Student: How does a small helical binder cover a site where greasy side chains lie among charges, hydroxyls and exposed loop backbone? The target is a transglycosylase SLT domain-containing protein from Actinomycetota.

Its sequence is: MRISRTHRRAVTVAAFATLSLAIMEPTYSQGPMSVIIELATDLKSAAPAHTTDLQVGTGSTALIEFDPSVMVNAFEIALVSKLSGQLEAARNPLGAKTYAKSYALANYNWGDKQYTCLNKLWTRESHWNYKARNPRSGAHGIAQALPATKMEIIATDWRTNPLTQIQWGLRYIEARYETPCKAYAKFQRSRYY

The starting minibinder, 63 residues long, is: MSMSEELLAFLNRIESKLRIQRAELRDYAENGGEEQAAEARALLKEVNALLDETERIKRILRQ

Tutor: It has to shield nonpolar surface from water without leaving buried polar groups short of partners. All the structures and binding changes here are computed by a model, not measured. Each variant is built on the best design so far, the incumbent, and compared with it.

Student: Could Glu39 to Gln, in the binder's second helix, weaken the interaction?

Tutor: Unlikely; predicted binding stays similar. Glu39 rests against target Thr61 and Ile64, while Gln lies against target Leu63 and Ile64 and hydrogen-bonds to their backbone. Binder Gln21 loses its packing with target Val70, so the changes may offset each other. The start remains the incumbent.

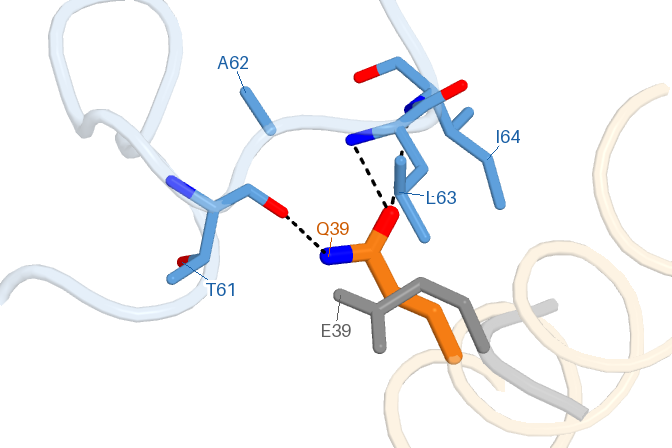
Glu39 to Gln near target Thr61, Leu63 and Ile64, with the old side chain gray, the new one orange and target residues blue. Each close-up shows one of several predicted models, with close polar atoms joined by dashes; some don't hold up in repeat predictions, and the text doesn't count them.

Student: Are Lys17 to Trp and Ile20 to Met, in the first helix, likely to harm binding?

Tutor: Yes, the pair is predicted to be harmful. Both original residues touch target Val70, and Lys17 also meets target Val72 and bonds to the backbone of Met71. The variant cannot be placed reliably, so its contacts are unknown and neither substitution can be singled out.

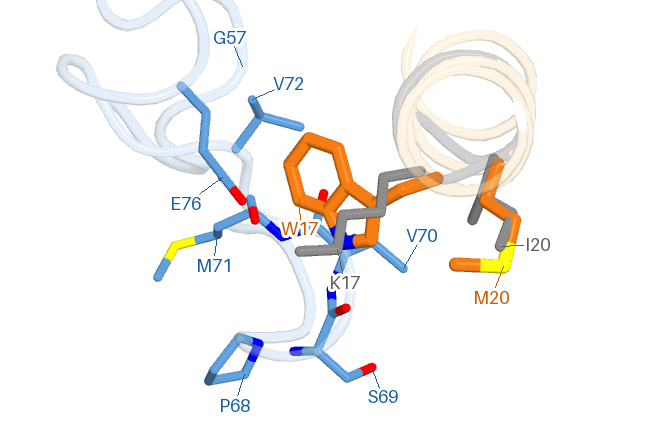
Lys17 to Trp and Ile20 to Met, laid onto the earlier pose beside target Val70, Met71 and Val72.

Student: Could Phe10 to His, in the first helix, give a tighter hold?

Tutor: No, the modelled hold stays similar. Phe10 sits against target Leu79 and Val80, whereas the more polar His ring meets target Met33 and Ile36, perhaps a fair exchange.

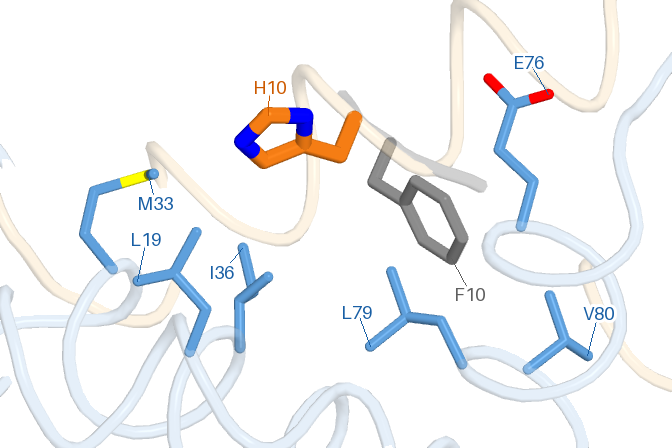
Phe10 to His among target Met33, Ile36, Leu79 and Val80.

Student: Could Phe10 to Asn weaken the interaction?

Tutor: Unlikely; it is expected to stay similar. The small amide gives up target Leu79 and Val80 and only grazes Ile36, which suggests that the phenyl ring contributes little overall.

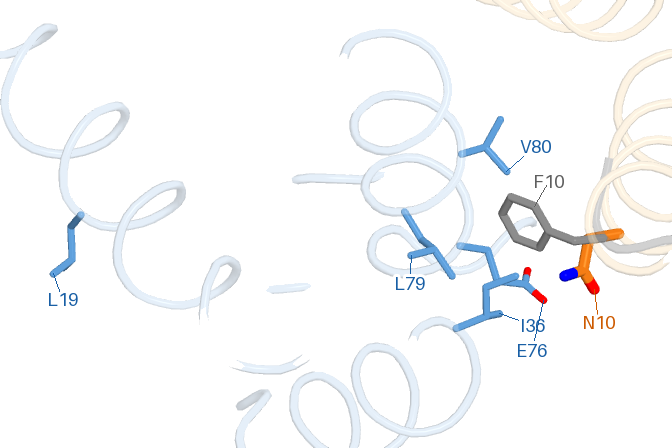
Phe10 to Asn near target Ile36, Leu79 and Val80.

Student: Is Lys17 to Gln, with Gln63 to Asn at the binder's tail, likely to be harmful?

Tutor: No, the prediction is neutral, although the pose shifts. Gln17 keeps the contacts with target Val70 and Val72, and bonds to the target backbone at Ser69 instead of Met71. Binder residue 63 only brushes the target in either form.

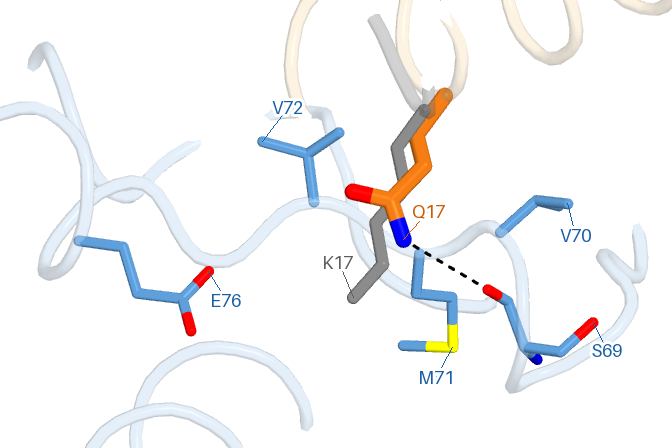
Lys17 to Gln beside target Ser69, Val70, Met71 and Val72.

Student: Could Leu43 to Tyr, in the second helix, tighten the hold?

Tutor: No, the computed hold is much the same. Leu43 hardly reaches the target, while Tyr meets target Thr58, Thr61 and Phe66 and bonds to the backbone of Gly59. The cost of ordering that loop might cancel the added contact.

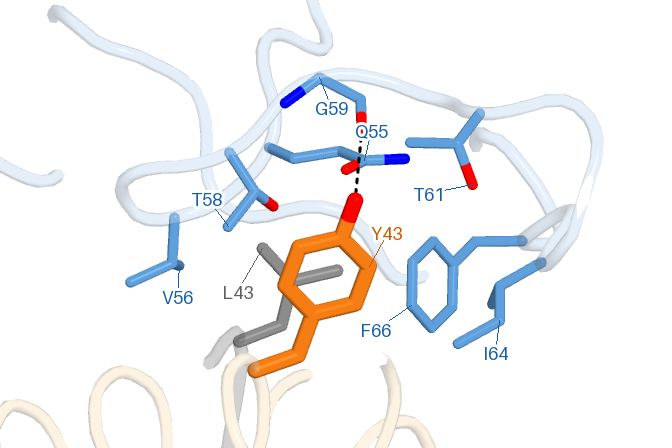
Leu43 to Tyr near target Thr58, Gly59, Thr61 and Phe66.

Student: Could Phe10 to His, combined with Ile57 to Asn in the second helix, weaken the interaction?

Tutor: Unlikely; the pair is predicted to strengthen it, and this becomes the incumbent. His10 trades the nonpolar contacts of Phe for a hydrogen bond to target Glu76. Ile57 lies against target Val80, Leu83 and Ser84, whereas Asn keeps Ser84 and bonds to Ser81, an amide suiting these hydroxyls. Since His10 alone is neutral, the gain presumably needs Asn57, by itself or in partnership.

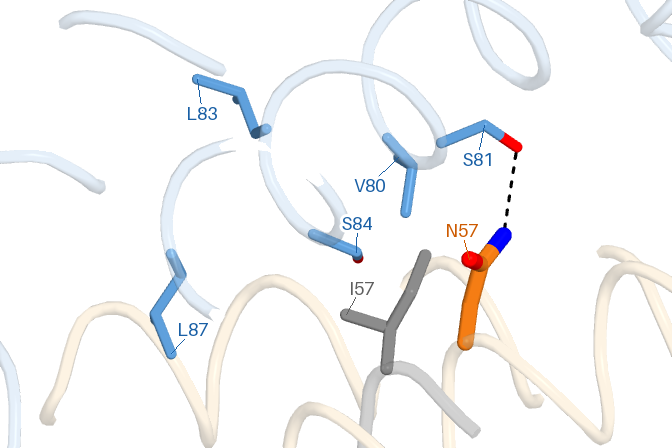
Ile57 to Asn beside target Val80, Ser81, Leu83 and Ser84.

Student: Is Tyr28 to Phe, late in the first helix, likely to be harmful?

Tutor: No, it is likely neutral in the model. Either ring covers target Ile64, so the hydroxyl seems dispensable. The incumbent keeps Tyr.

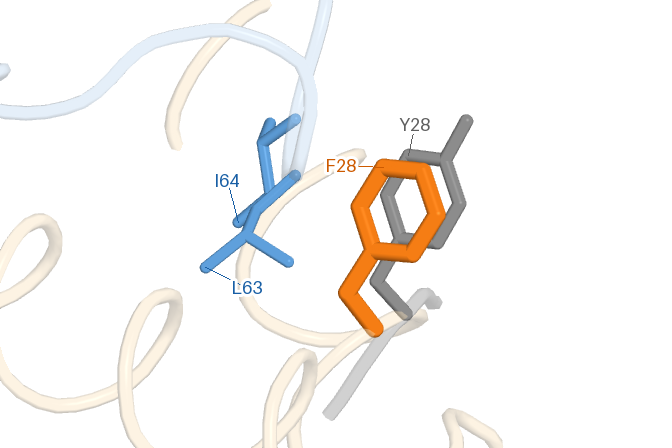
Tyr28 to Phe next to target Leu63 and Ile64.

Student: Could Glu39 to Gln with Glu46 to Asp, both in the second helix, give a tighter hold?

Tutor: Yes, a tighter hold is predicted, and both carry forward. Gln39 keeps the packing against target Leu63 and Ile64 and adds a bond to the Ile64 backbone; its amide can donate hydrogen bonds as a carboxylate cannot. Neither acid at binder position 46 has a lasting contact. Gln39 alone is neutral on the starting design, so the credit stays with the pair.

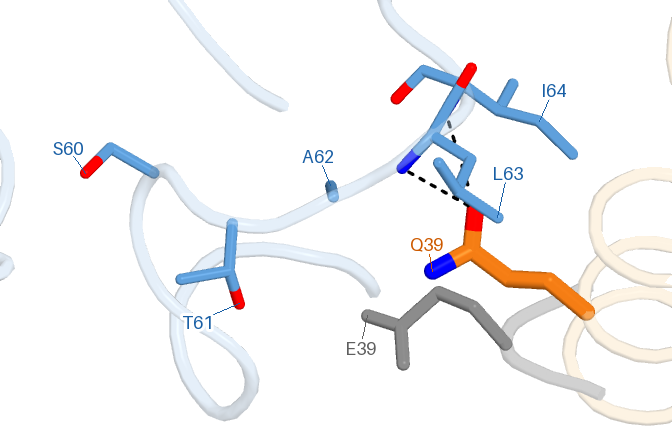
Glu39 to Gln alongside target Thr61, Leu63 and Ile64.

Student: Could Ala9 to Ile, in the first helix, weaken the interaction?

Tutor: Unlikely; computed binding strengthens, and Ile9 joins the incumbent. Neither residue makes a persistent contact with the target, so the contacts do not explain this gain.

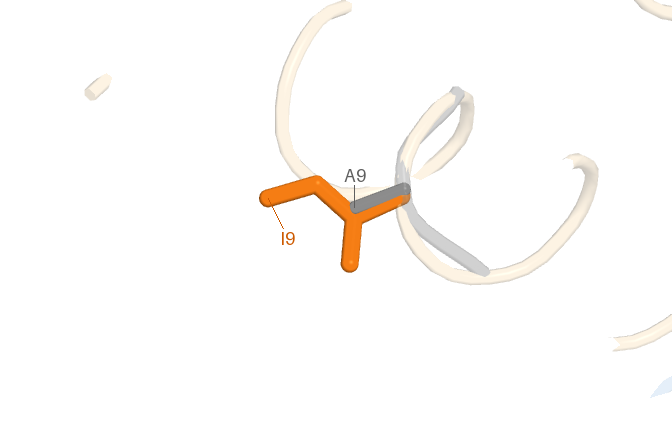
Ala9 to Ile, with the old binder laid onto the new pose and no target residue close enough to draw.

Student: Are Arg13 to Thr, in the first helix, and Gln39 to Met likely to be harmful?

Tutor: Yes, they are expected to harm binding. Thr13 loses the salt bridge from Arg to target Glu76. Met39 touches target Leu63 and Ile64 but drops the backbone hydrogen bond. Either polar loss could be responsible.

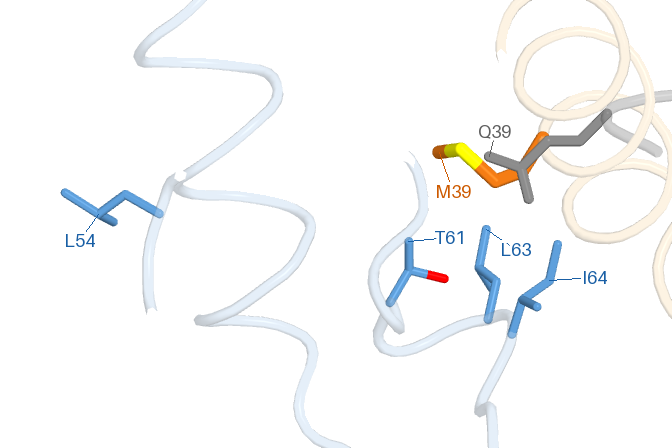
Gln39 to Met near target Leu54, Thr61, Leu63 and Ile64.

Student: Could Gln21 to Met, in the first helix, tighten the hold?

Tutor: No, the predicted hold is far looser. Gln21 leans on target Phe66 and bonds to the backbone of Val70. Met touches target Phe66, Val70 and Met71, but the bond is gone and the pose shifts. The amide probably anchors this loop in a way that extra greasy contact cannot replace.

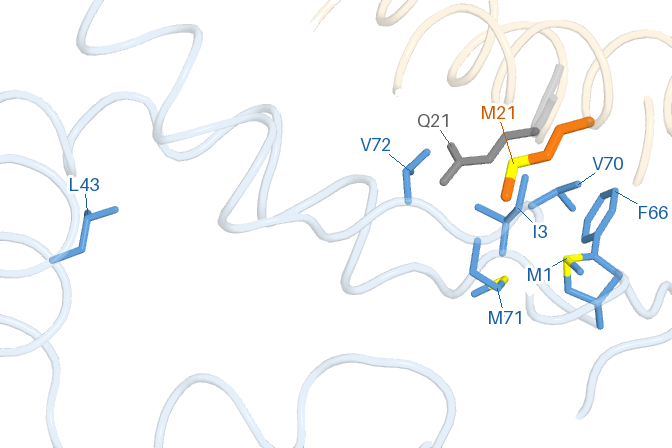
Gln21 to Met among target Phe66, Val70 and Met71.

Student: Could Glu24 to Gly, a turn further along, weaken the interaction?

Tutor: Yes, the model says it likely does. Gly loses the contact that Glu makes with target Phe66, the pose moves, and binder Gln39 loses its bond to target Ile64. The missing side chain may matter, as may glycine's tendency to loosen a helix.

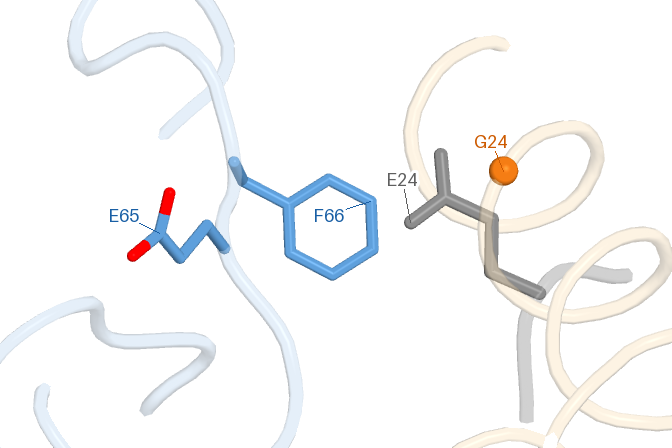
Glu24 to Gly beside target Glu65 and Phe66.

Student: Is Lys17 to Ile likely to be harmful?

Tutor: Yes, predicted binding is far worse. Lys17 lies along target Val70 and Val72, whereas Ile merely skims target Asn73 in a shifted pose. With Gln tolerated and the Trp-containing pair disfavored, this position seems to suit a long, flexible chain with a polar tip.

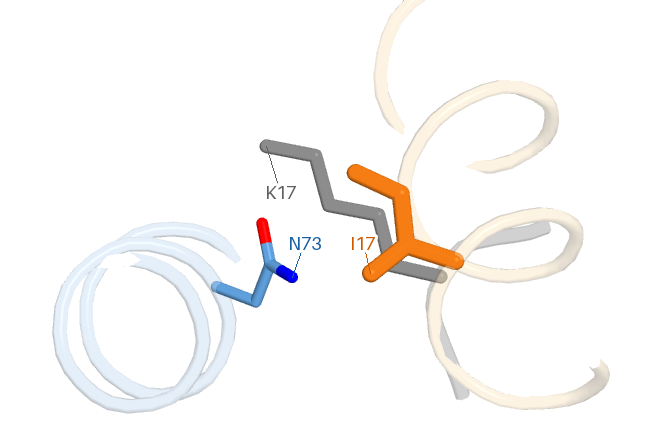
Lys17 to Ile near target Asn73, with the old binder laid onto the new pose.

Student: Could Leu11 to Ala, in the first helix, give a tighter hold?

Tutor: Yes, the modelled hold tightens, and Ala11 is kept. Leu11 presses on target Val80; Ala scarcely reaches it, and binder Asn57 now packs there. The smaller side chain may let the helices settle better around that valine.

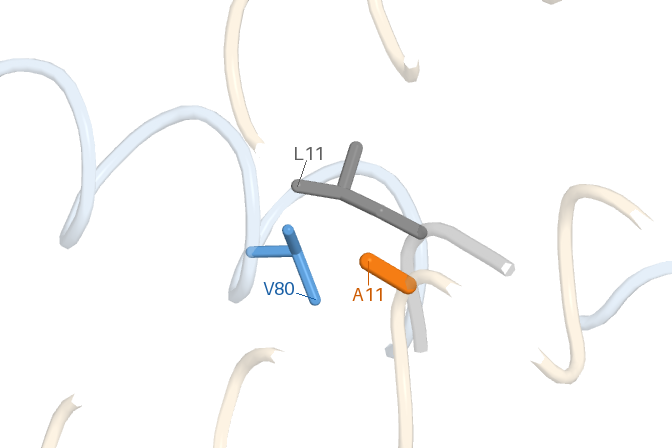
Leu11 to Ala next to target Val80.

Student: Could Glu24 to Val, with Ile60 to Trp late in the second helix, weaken the interaction?

Tutor: Unlikely; computed binding stays similar, and the incumbent stands. Val24 still meets target Phe66, suggesting that packing matters more than charge there. Like Ile, Trp60 touches target Ser84 and Glu88 and bonds through its backbone to Arg91. It adds target Gly85, with no evident benefit to the pair.

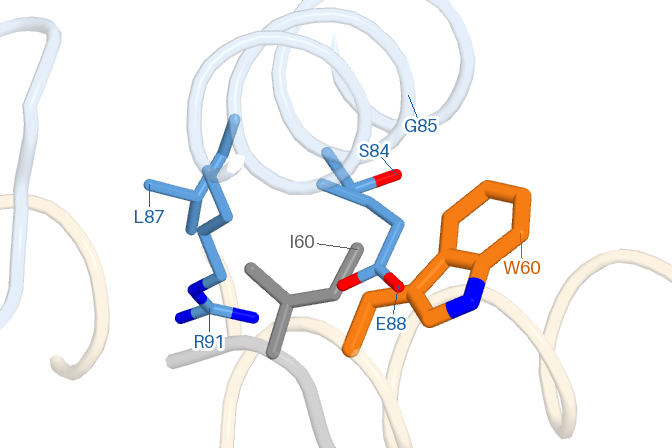
Ile60 to Trp near target Ser84, Gly85, Glu88 and Arg91.

Student: Are Ser4 to Ile, early in the first helix, and Asp46 to Ile likely to be harmful?

Tutor: No, they are predicted to be beneficial, and both enter the incumbent. Ser4 hardly meets target Leu87 and Asp157, while Ile packs against both and bonds to Asp157 through its backbone. Ile46 reaches target Met33 and Ile36, where Asp has no stable partner. Binder Met1 and Ser2 also gain bonds, to target Thr156 and Asp157 respectively. Covering nonpolar surface plausibly helps, but the two contributions cannot be separated.

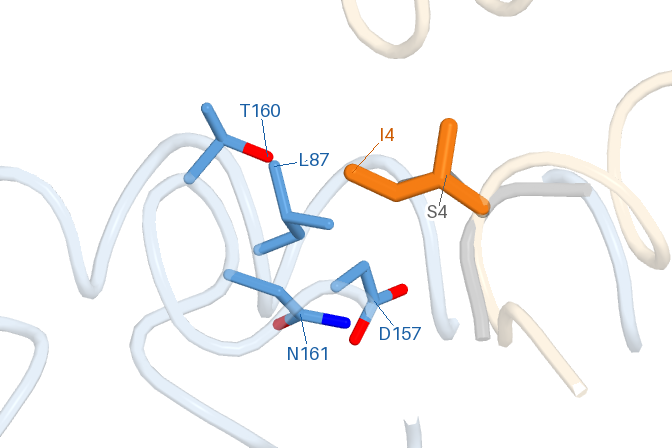
Ser4 to Ile among target Leu87, Asp157, Thr160 and Asn161.

Student: Could Gln39 to Glu tighten the hold?

Tutor: No, the expected hold stays similar, so Gln remains. Both lie against target Leu63 and Ile64. Glu adds a bond to target Thr61, while binder Ile46 loses target Met33. Amide and acid again look interchangeable when swapped alone.

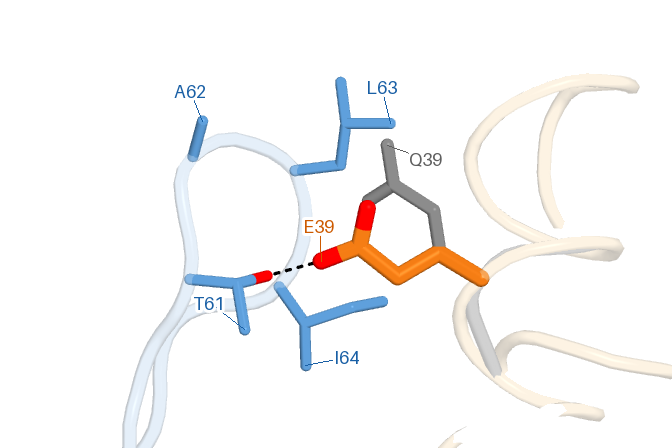
Gln39 to Glu near target Thr61, Leu63 and Ile64, with the old binder laid onto the new pose.

Student: Which design ranks best overall?

Tutor: The one carrying Ile4, Ile9, His10, Ala11, Gln39, Ile46 and Asn57. Its predicted binding is far better than the start's, and its interface is modelled with confidence.

Its sequence is: MSMIEELLIHANRIESKLRIQRAELRDYAENGGEEQAAQARALLKIVNALLDETERNKRILRQ

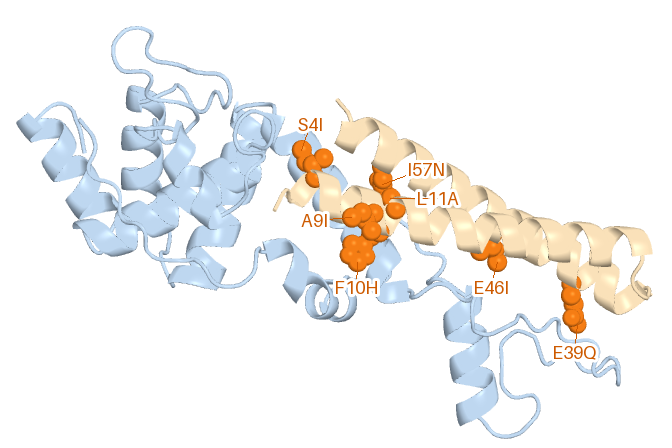
The whole final complex, with the target pale blue, the binder pale orange and side chains that differ from the start as orange spheres.

Student: What does this target want from a binder?

Tutor: Along the target loop from Leu63 to Val72, the predictions favor side chains that both pack and hydrogen-bond to backbone, above all binder Gln21 and a flexible, polar-tipped residue such as Lys17. Nearby, binder position 24 suits a side chain that reaches target Phe66, position 28 accepts Tyr or Phe, and position 39 accepts Gln or Glu.

Along the target's helix, they favor polar partners for polar groups: binder His10 and Arg13 for target Glu76, and binder Asn57 for target Ser81, with a small residue at binder position 11 beside target Val80. Binder Ile4 and Ile46 are favored as a pair against nonpolar patches, and Ile9 for reasons that remain unclear.

They argue against Met at binder position 21, Ile at 17 and Gly at 24, and against pairing Trp17 with Met20 or Thr13 with Met39. Extra bulk or contact alone does not reliably improve predicted binding.